The target was a multi-sensor hybrid histidine kinase from Cyclobacteriaceae, or possibly one domain of it: MDQGQKKLYNLVNLEEISGGSQEFINEMIKLFISQAEITIDGFNQAINKKDFATIRDLAHQIKPSIDNIKITTLMPIIREVERLAETEGTSENLALNIDTVNSELEIVIQQLQMELN

The starting binder was a nanobody, numbered here sequentially along its chain: EVQLVESGGGLVQPGGSLRLSCVGSGRDIGSSVLGWYRQAPGQEPEFLARISSSDRTEYADSVKGRFTISRDLAKSTVYLQMDYLKPEDTAVYYCNAISSSNFEMAWGQGTQVTVSS

The predicted pose of the binder on its target:
């Protein structure tokens, strides 16, 4: 399967408000990549420290971005991370869902970086 | 959460001027991308102007030279100065803010501008 050709996101919402500005689109892409990288690093550090409050906050903070660029496969998973971190942080499922979120975000980052080139 | 409230609309004669204000609460607008849009009945929303967190501005071709976006961070306010108004500028005008940290987007409820002789 050629994984590099199927996008996990779409940019329709950003394009609708861009006014035709590719510069605006590119800046929003760069902002998402930065947020995603911070989130991946934050999840990795927080799970190792059992800092479930930070995990909850990171998951909560990225949801608007995931929705805005329509990473539809990720939304239910990030919601489950938020829920588990809030109520069942010691569950082995929290770490599994974080691994899935991080893997999906890394693919999205790679795909978005190709948009900038 | 951010809330945006537009004001300054009204009835004006062709060739006249108006200044729209959009007051933001619940967030530092200094870290947001701020914009103005308009929508006339039966038409798609139209991008007008945008100002970045670094004060870089962009304008739609239809208003360039007539409209000026600016912001006053001390008052948490973004402005749209509209000069040389034409009947085709008649619309509901909306401000928009996009957080540069998490893509959270907010829209105001709109203010009516009517340009009529």
């Amino acid at each position: 399967m050629d994984q590099g050709q199927k996008k996990l996101y779409n940019l329709v919402n950003l394009e609708e408000i861009s006014g035709g500005s590719q510069e605006f689109i590119n800046e929003m892409i760069k902002l998402f990549i930065s947020q995603a990288e911070i989130t991946i690093d934050g999840f990795n550090q927080a799970i190792n420290k059992k800092d479930f409050a930070t995990i909850r906050d990171l998951a909560h903070q990225i949801k608007p971005s995931i929705d805005n660029i329509k990473i539809t496969t990720l939304m239910p998973i990030i919601r489950e991370v938020e829920r588990l971190a809030e109520t069942e942080g010691t569950s082995e499922n929290l770490a599994l869902n974080i691994d899935t979120v991080n893997s999906e975000l890394e693919i999205v980052i790679q795909q978005l970086q190709m948009e900038l080139n | 959460e951010v809330q945006l409230v537009e004001s300054g609309g009204g009835l004006v004669q062709p060739g006249g001027s108006l200044r729209l204000s959009c007051v933001g609460s619940g967030r530092d607008i200094g870290s947001s991308v701020l914009g103005w849009y308009r929508q006339a009945p039966g038409q798609e929303p139209e991008f007008l102007a945008r100002i970045s967190s670094s004060d870089r501005t962009e304008y739609a071709d239809s208003v360039k030279g007539r409209f000026t976006i600016s912001r006053d961070l001390a008052k948490s306010t973004v402005y749209l100065q509209m000069d040389y108004l034409k009947p085709e500028d008649t619309a509901v005008y909306y401000c928009n803010a996009i957080s540069s940290s998490n893509f959270e987007m907010a829209w105001g409820q709109g203010t009516q501008v009517t340009v009529s002789s």

The site was mostly helical, with a hydrophobic surface that included I17, F24, M28, L31 and F32 and a loop carrying G19 and S21. The binder's framework residues Y37 and W107 lay against target I17, CDR2 reached the region from I17 to F24, and CDR3 stretched across to S65 and N68. All structures and effects of mutations described here were inferred by computation, not measured. Each step was made on the baseline, the best design up to that point, and compared with it.

The first mutation, S100L, was likely a large setback. This CDR3 serine had rested against target L31, and with leucine the complex could no longer be modelled reliably. Although leucine is a natural partner for another leucine, there may have been too little room for it.

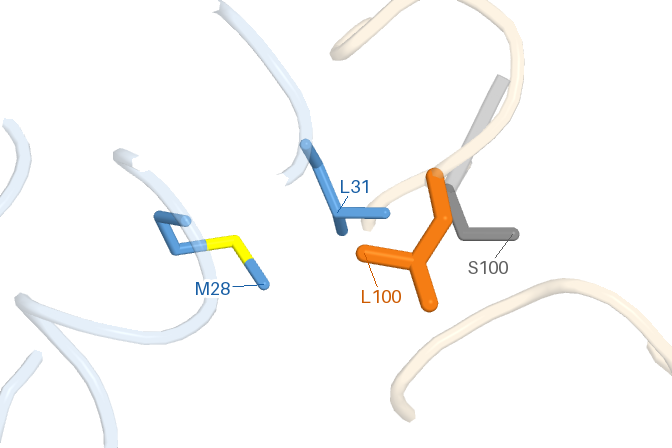
S100L overlaid on the baseline pose near target M28 and L31, with the old side chain gray, the new one orange and target residues blue. Each close-up shows one of several predicted models, with close polar atoms joined by dashes; the text goes by what most predictions agree on, which may be fewer bonds.

Predicted binding with E58D worsened sharply. The CDR2 glutamate had hydrogen-bonded to target S21, despite the like charge of target E23 nearby, and the variant had no dependable placement. Aspartate keeps the charge but is one methylene shorter, so lost reach was a plausible cause.

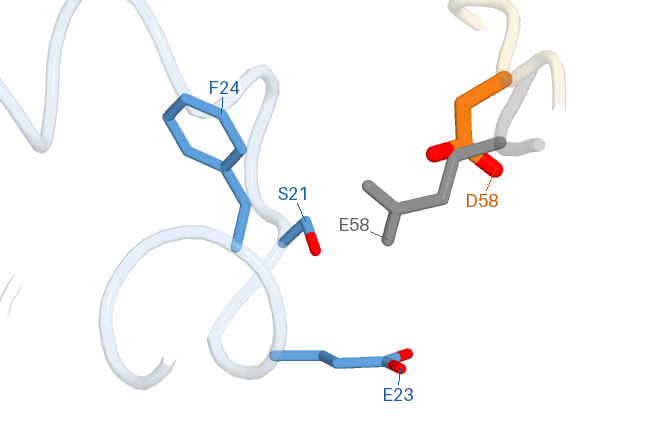
E58D beside target S21, E23 and F24.

F103L improved predicted affinity and became the baseline. In CDR3, the phenylalanine had contacted target L14, M28, L31, F32, S65 and N68. Leucine kept M28, L31 and S65 and formed a hydrogen bond from its backbone to N68. A smaller hydrophobic side chain may have let the loop sit more comfortably, even though it covered less of the target.

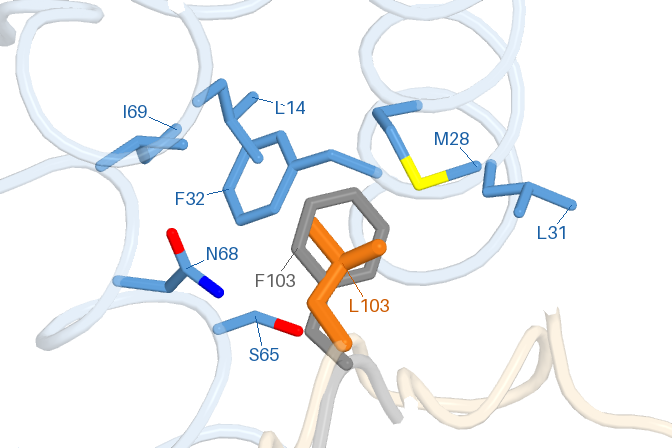
F103L among target L14, M28, L31, F32, S65, N68 and I69.

When V33E was put into the binder, computed affinity rose, and the mutation was carried forward. The CDR1 valine had only grazed target F24 and M28, whereas glutamate lay against F24. Its longer chain presumably supplied the reach, since the methylenes of glutamate can meet an aromatic ring. The gain came even though binder I98 lost contact with F24 and binder L103 with L31.

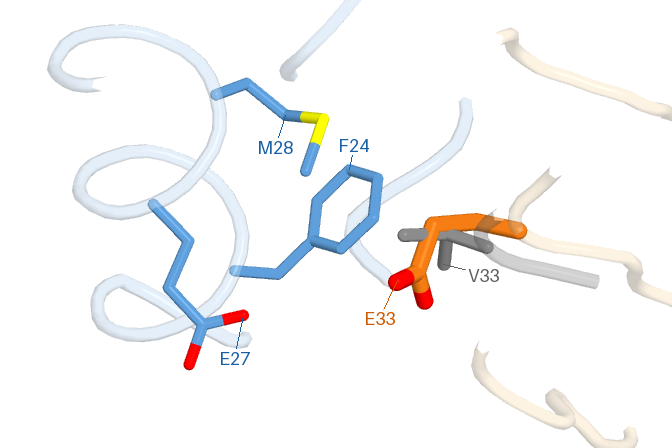
V33E beside target F24, E27 and M28.

The R56K change seemed to do next to nothing in the prediction and was not kept. This CDR2 arginine had formed a salt bridge with target E23 in the starting design, but had no stable contact in the current baseline. Lysine restored the bridge without evident benefit, perhaps because water competes well for such charge pairs.

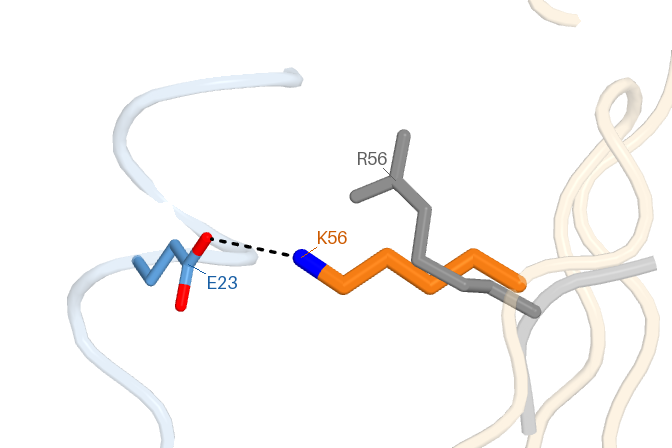
R56K beside target E23.

Introducing E104F gave much looser predicted binding. The CDR3 glutamate had leaned on target P64, and the variant yielded no trustworthy arrangement. Aromatic rings often stack well on proline, but here the added bulk or the lost charge may have unsettled the loop.

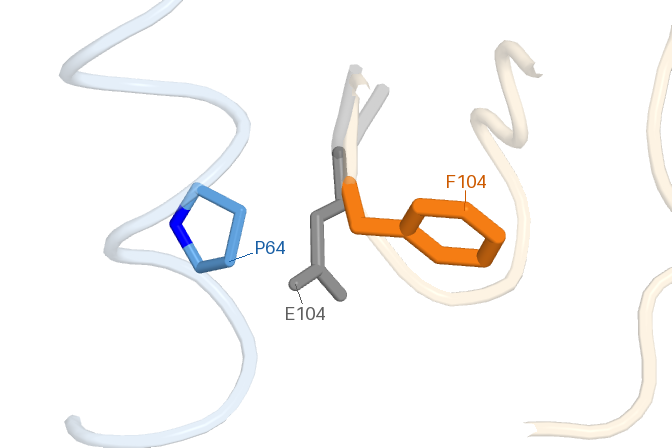
E104F overlaid on the baseline pose near target P64.

N96S was likely a major setback. This asparagine at the base of CDR3 had only brushed target I17, and serine made no lasting contact. So small a loss did not explain so large an effect; the asparagine may have supported the binder's own structure.

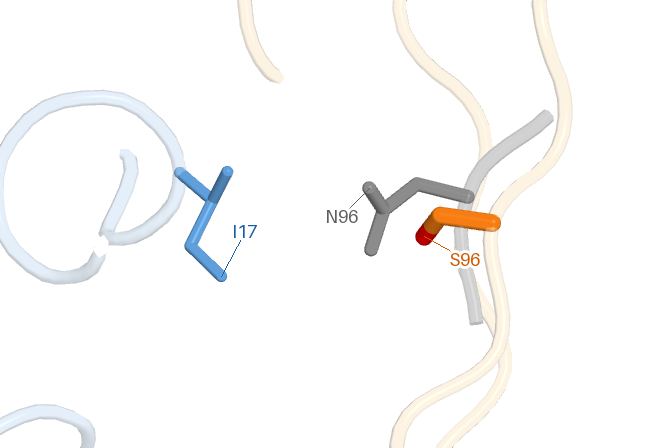
N96S beside target I17.

Predicted binding with N96F and S101N together worsened. Phenylalanine made fuller contact with target I17, while position 101 in CDR3 skimmed target Q35 both before and after. Binder F47 gained contact with I17 and binder M105 with N68, but binder Y37 lost its hydrogen bond to the I17 backbone. The extra hydrophobic contact may have come at that bond's expense, although the two mutations were not tested separately.

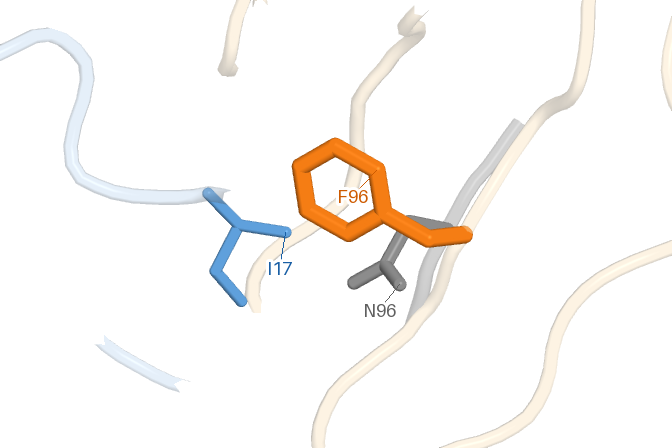
N96F beside target I17.

R50I greatly weakened predicted affinity. The CDR2 arginine had hydrogen-bonded to the backbone of target I17 and S18 and lain against S18 and F24. Isoleucine, with no side-chain donor, retained only F24. Elsewhere in the binder, F47 met target S18, E58 came close to the like-charged E23, N102 lost P64 and W107 lost I17. These scattered changes suggested that the arginine had helped to position the whole binder.

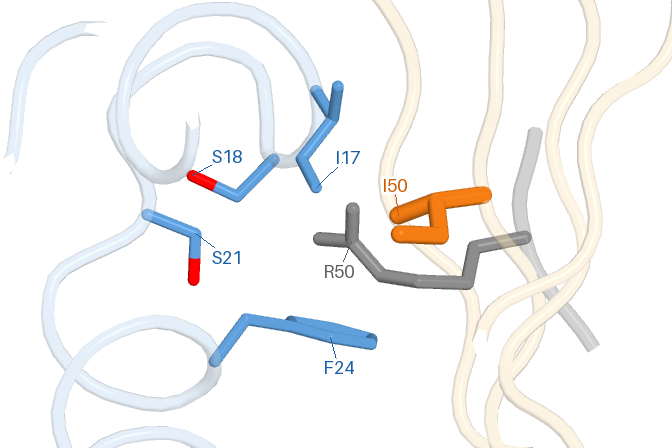
R50I among target I17, S18, S21 and F24.

When S52G and S100T were put in together, computed affinity rose, and both joined the baseline. Position 52 in CDR2 had no persistent target contact as either serine or glycine. S100 by now only grazed target L31, and threonine, larger by a methyl group, settled against it. That modest filling was a plausible source of the gain, but an effect of glycine on the shape of CDR2 could not be excluded.

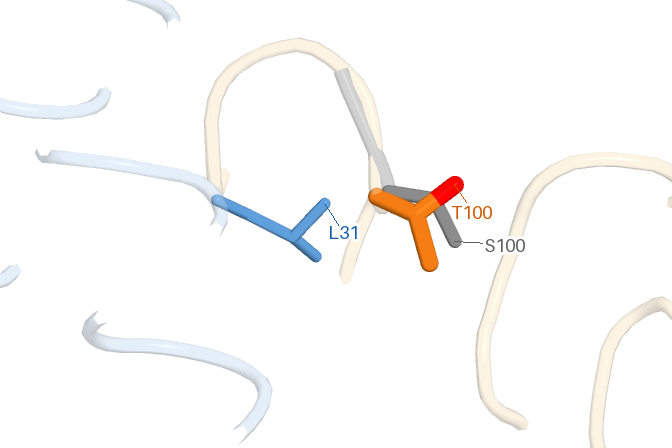
S100T beside target L31.

The paired R50P and N96P changes seemed to hurt badly, leaving no credible model of the complex. Proline could not replace the hydrogen bonds from R50 to the backbone of target I17 and S18, and N96 had lightly touched I17. Proline also restricts the binder's backbone, so either mutation could have been responsible.

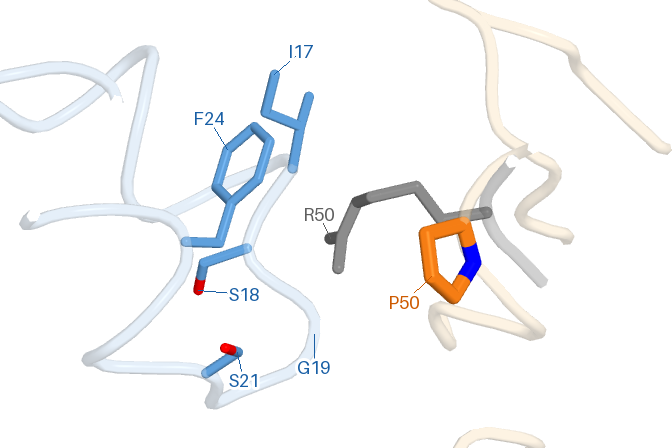
R50P overlaid on the baseline pose near target I17, S18, G19, S21 and F24.

Introducing L103N with M105L gave far looser predicted binding. In this baseline, L103 had contacted target M28, F32, S65 and N68, with its backbone bonded to N68, while M105, also in CDR3, had covered target N13 and I17. The variant could not be placed with certainty. A polar amide against M28 and F32 was a likely liability, but the branched leucine at 105 may also have fitted poorly.

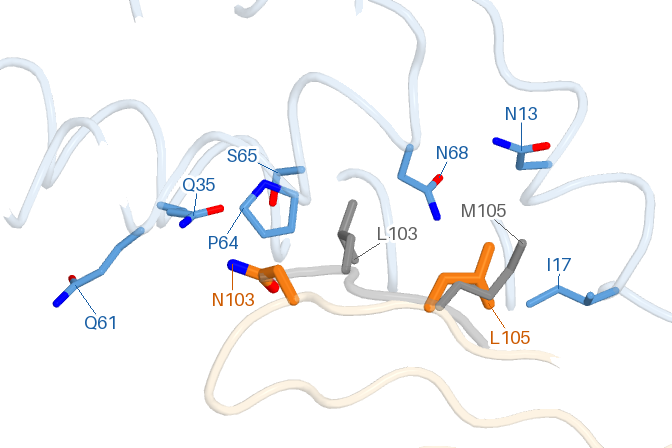
L103N and M105L overlaid on the baseline pose near target N13, I17, Q35, Q61, P64, S65 and N68.

R50G was likely a severe setback, and no reliable complex emerged. Glycine removed the side chain that had bonded to the backbone of target I17 and S18 and rested on F24. As with isoleucine and proline, the outcome was consistent with a need for a long hydrogen-bond donor here.

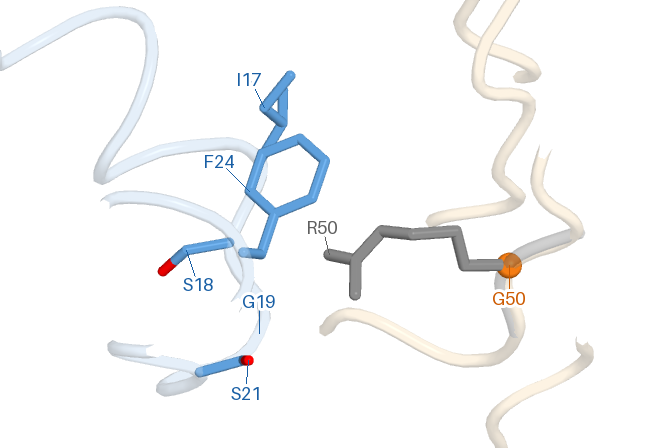
R50G overlaid on the baseline pose near target I17, S18, G19, S21 and F24.

Predicted binding with M105D worsened greatly. Methionine had lain across target N13 and I17, and the aspartate variant had no well-defined placement. A short, charged side chain probably could not cover I17, and would be costly to strip of water beside it.

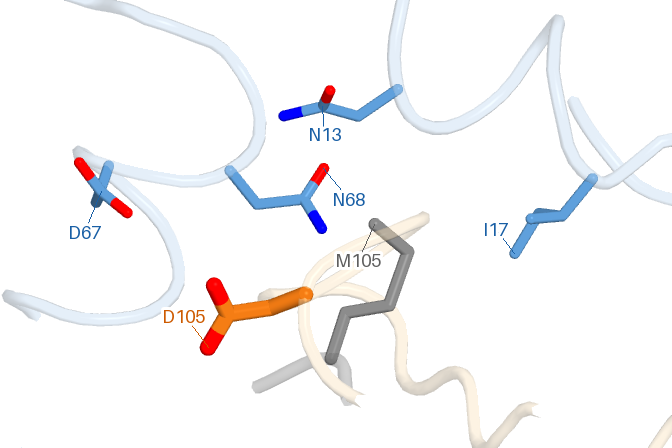
M105D overlaid on the baseline pose near target N13, I17, D67 and N68.

E33V with L103F, which restored both starting residues, strongly weakened predicted affinity. Valine again made only glancing contact with target F24 and M28. Phenylalanine added target L14 and L31 to the contacts of leucine and kept the backbone bond to N68, so its broader footprint did not rescue the design. The result agreed with the earlier separate gains from E33 and L103.

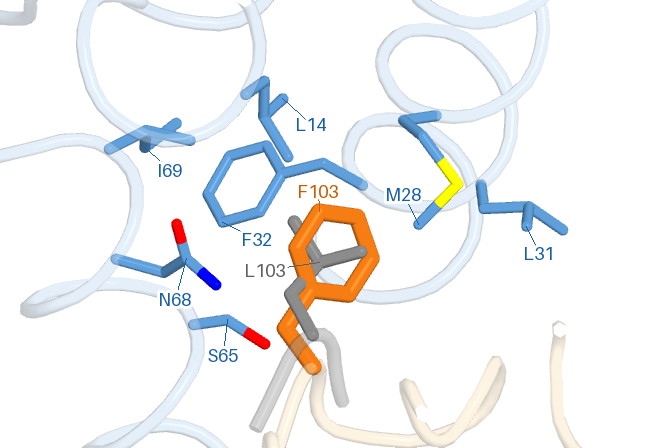
L103F among target L14, M28, L31, F32, S65, N68 and I69.

When T100M was put into the binder, computed affinity fell steeply. Threonine had fitted against target L31, whereas methionine gave no convincing complex. Together with the leucine result, this suggested space for only a small side chain.

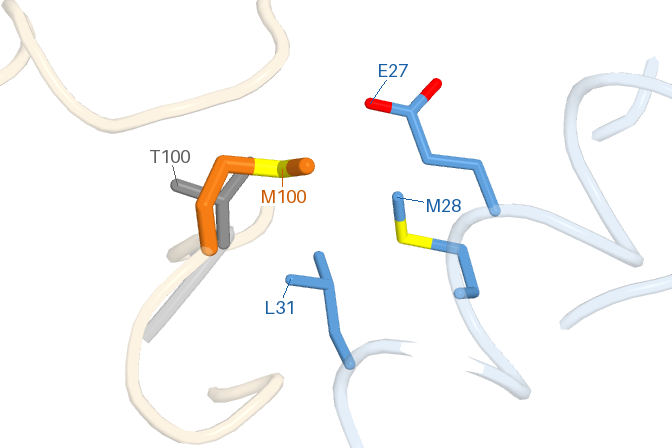
T100M beside target E27, M28 and L31.

The E33L and N102H changes together seemed to hurt greatly, and the predicted arrangement became unreliable. E33 had lain against target F24. N102 in CDR3 had contacted target P64 and used its backbone to hydrogen-bond with S65. A histidine ring might have disturbed that close approach, or leucine might have suited F24 less well than glutamate; the step could not distinguish them.

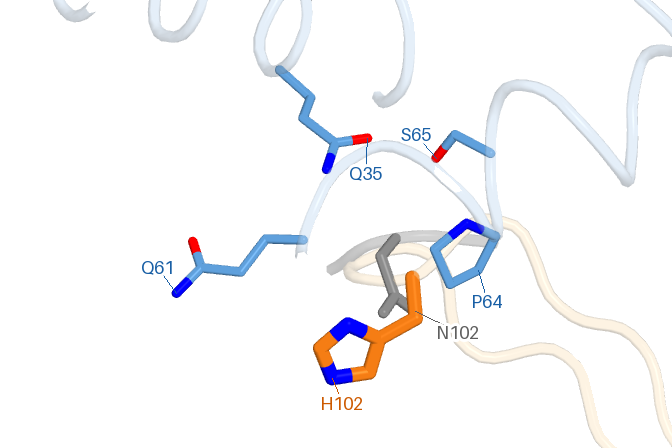
N102H overlaid on the baseline pose near target Q35, Q61, P64 and S65.

The best design overall carried V33E, S52G, S100T and F103L. It was predicted to bind far better than the start, with a confidently modelled interface: EVQLVESGGGLVQPGGSLRLSCVGSGRDIGSSELGWYRQAPGQEPEFLARIGSSDRTEYADSVKGRFTISRDLAKSTVYLQMDYLKPEDTAVYYCNAISTSNLEMAWGQGTQVTVSS

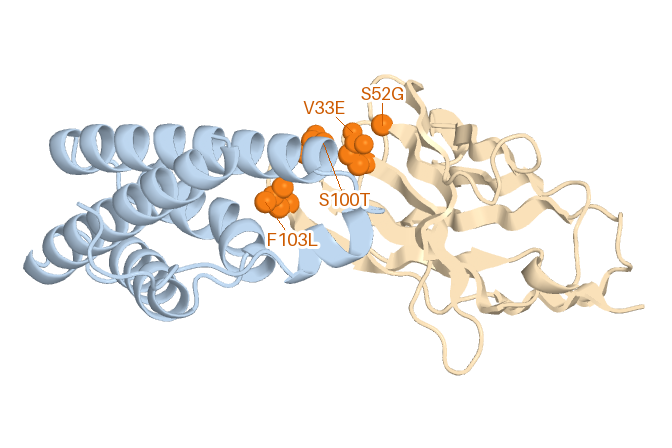
The final complex, with the target pale blue, the binder pale orange and the side chains that differ from the start as orange spheres.

The predictions favored a binder that surrounded target I17 with Y37, I98, M105 and W107, and hydrogen-bonded to the backbone there through Y37 and the long donor R50, which also bonded to S18. Beside target F24 they preferred glutamate to valine at binder position 33. In CDR3 they favored a small residue such as threonine at 100 against target L31, and a medium-sized hydrophobic leucine at 103 against M28 and F32. Backbone hydrogen bonds from binder N102 and L103 to target S65 and N68 completed that side of the interface.

The predictions disfavored replacing binder R50, shortening E58, enlarging position 100 to leucine or methionine, or placing phenylalanine at 104 or aspartate at 105. N96 was best left alone despite its slight contact, and restoring a salt bridge from position 56 brought no evident gain. Across the site, close fit and preserved backbone hydrogen bonds appeared to matter more than added hydrophobic bulk.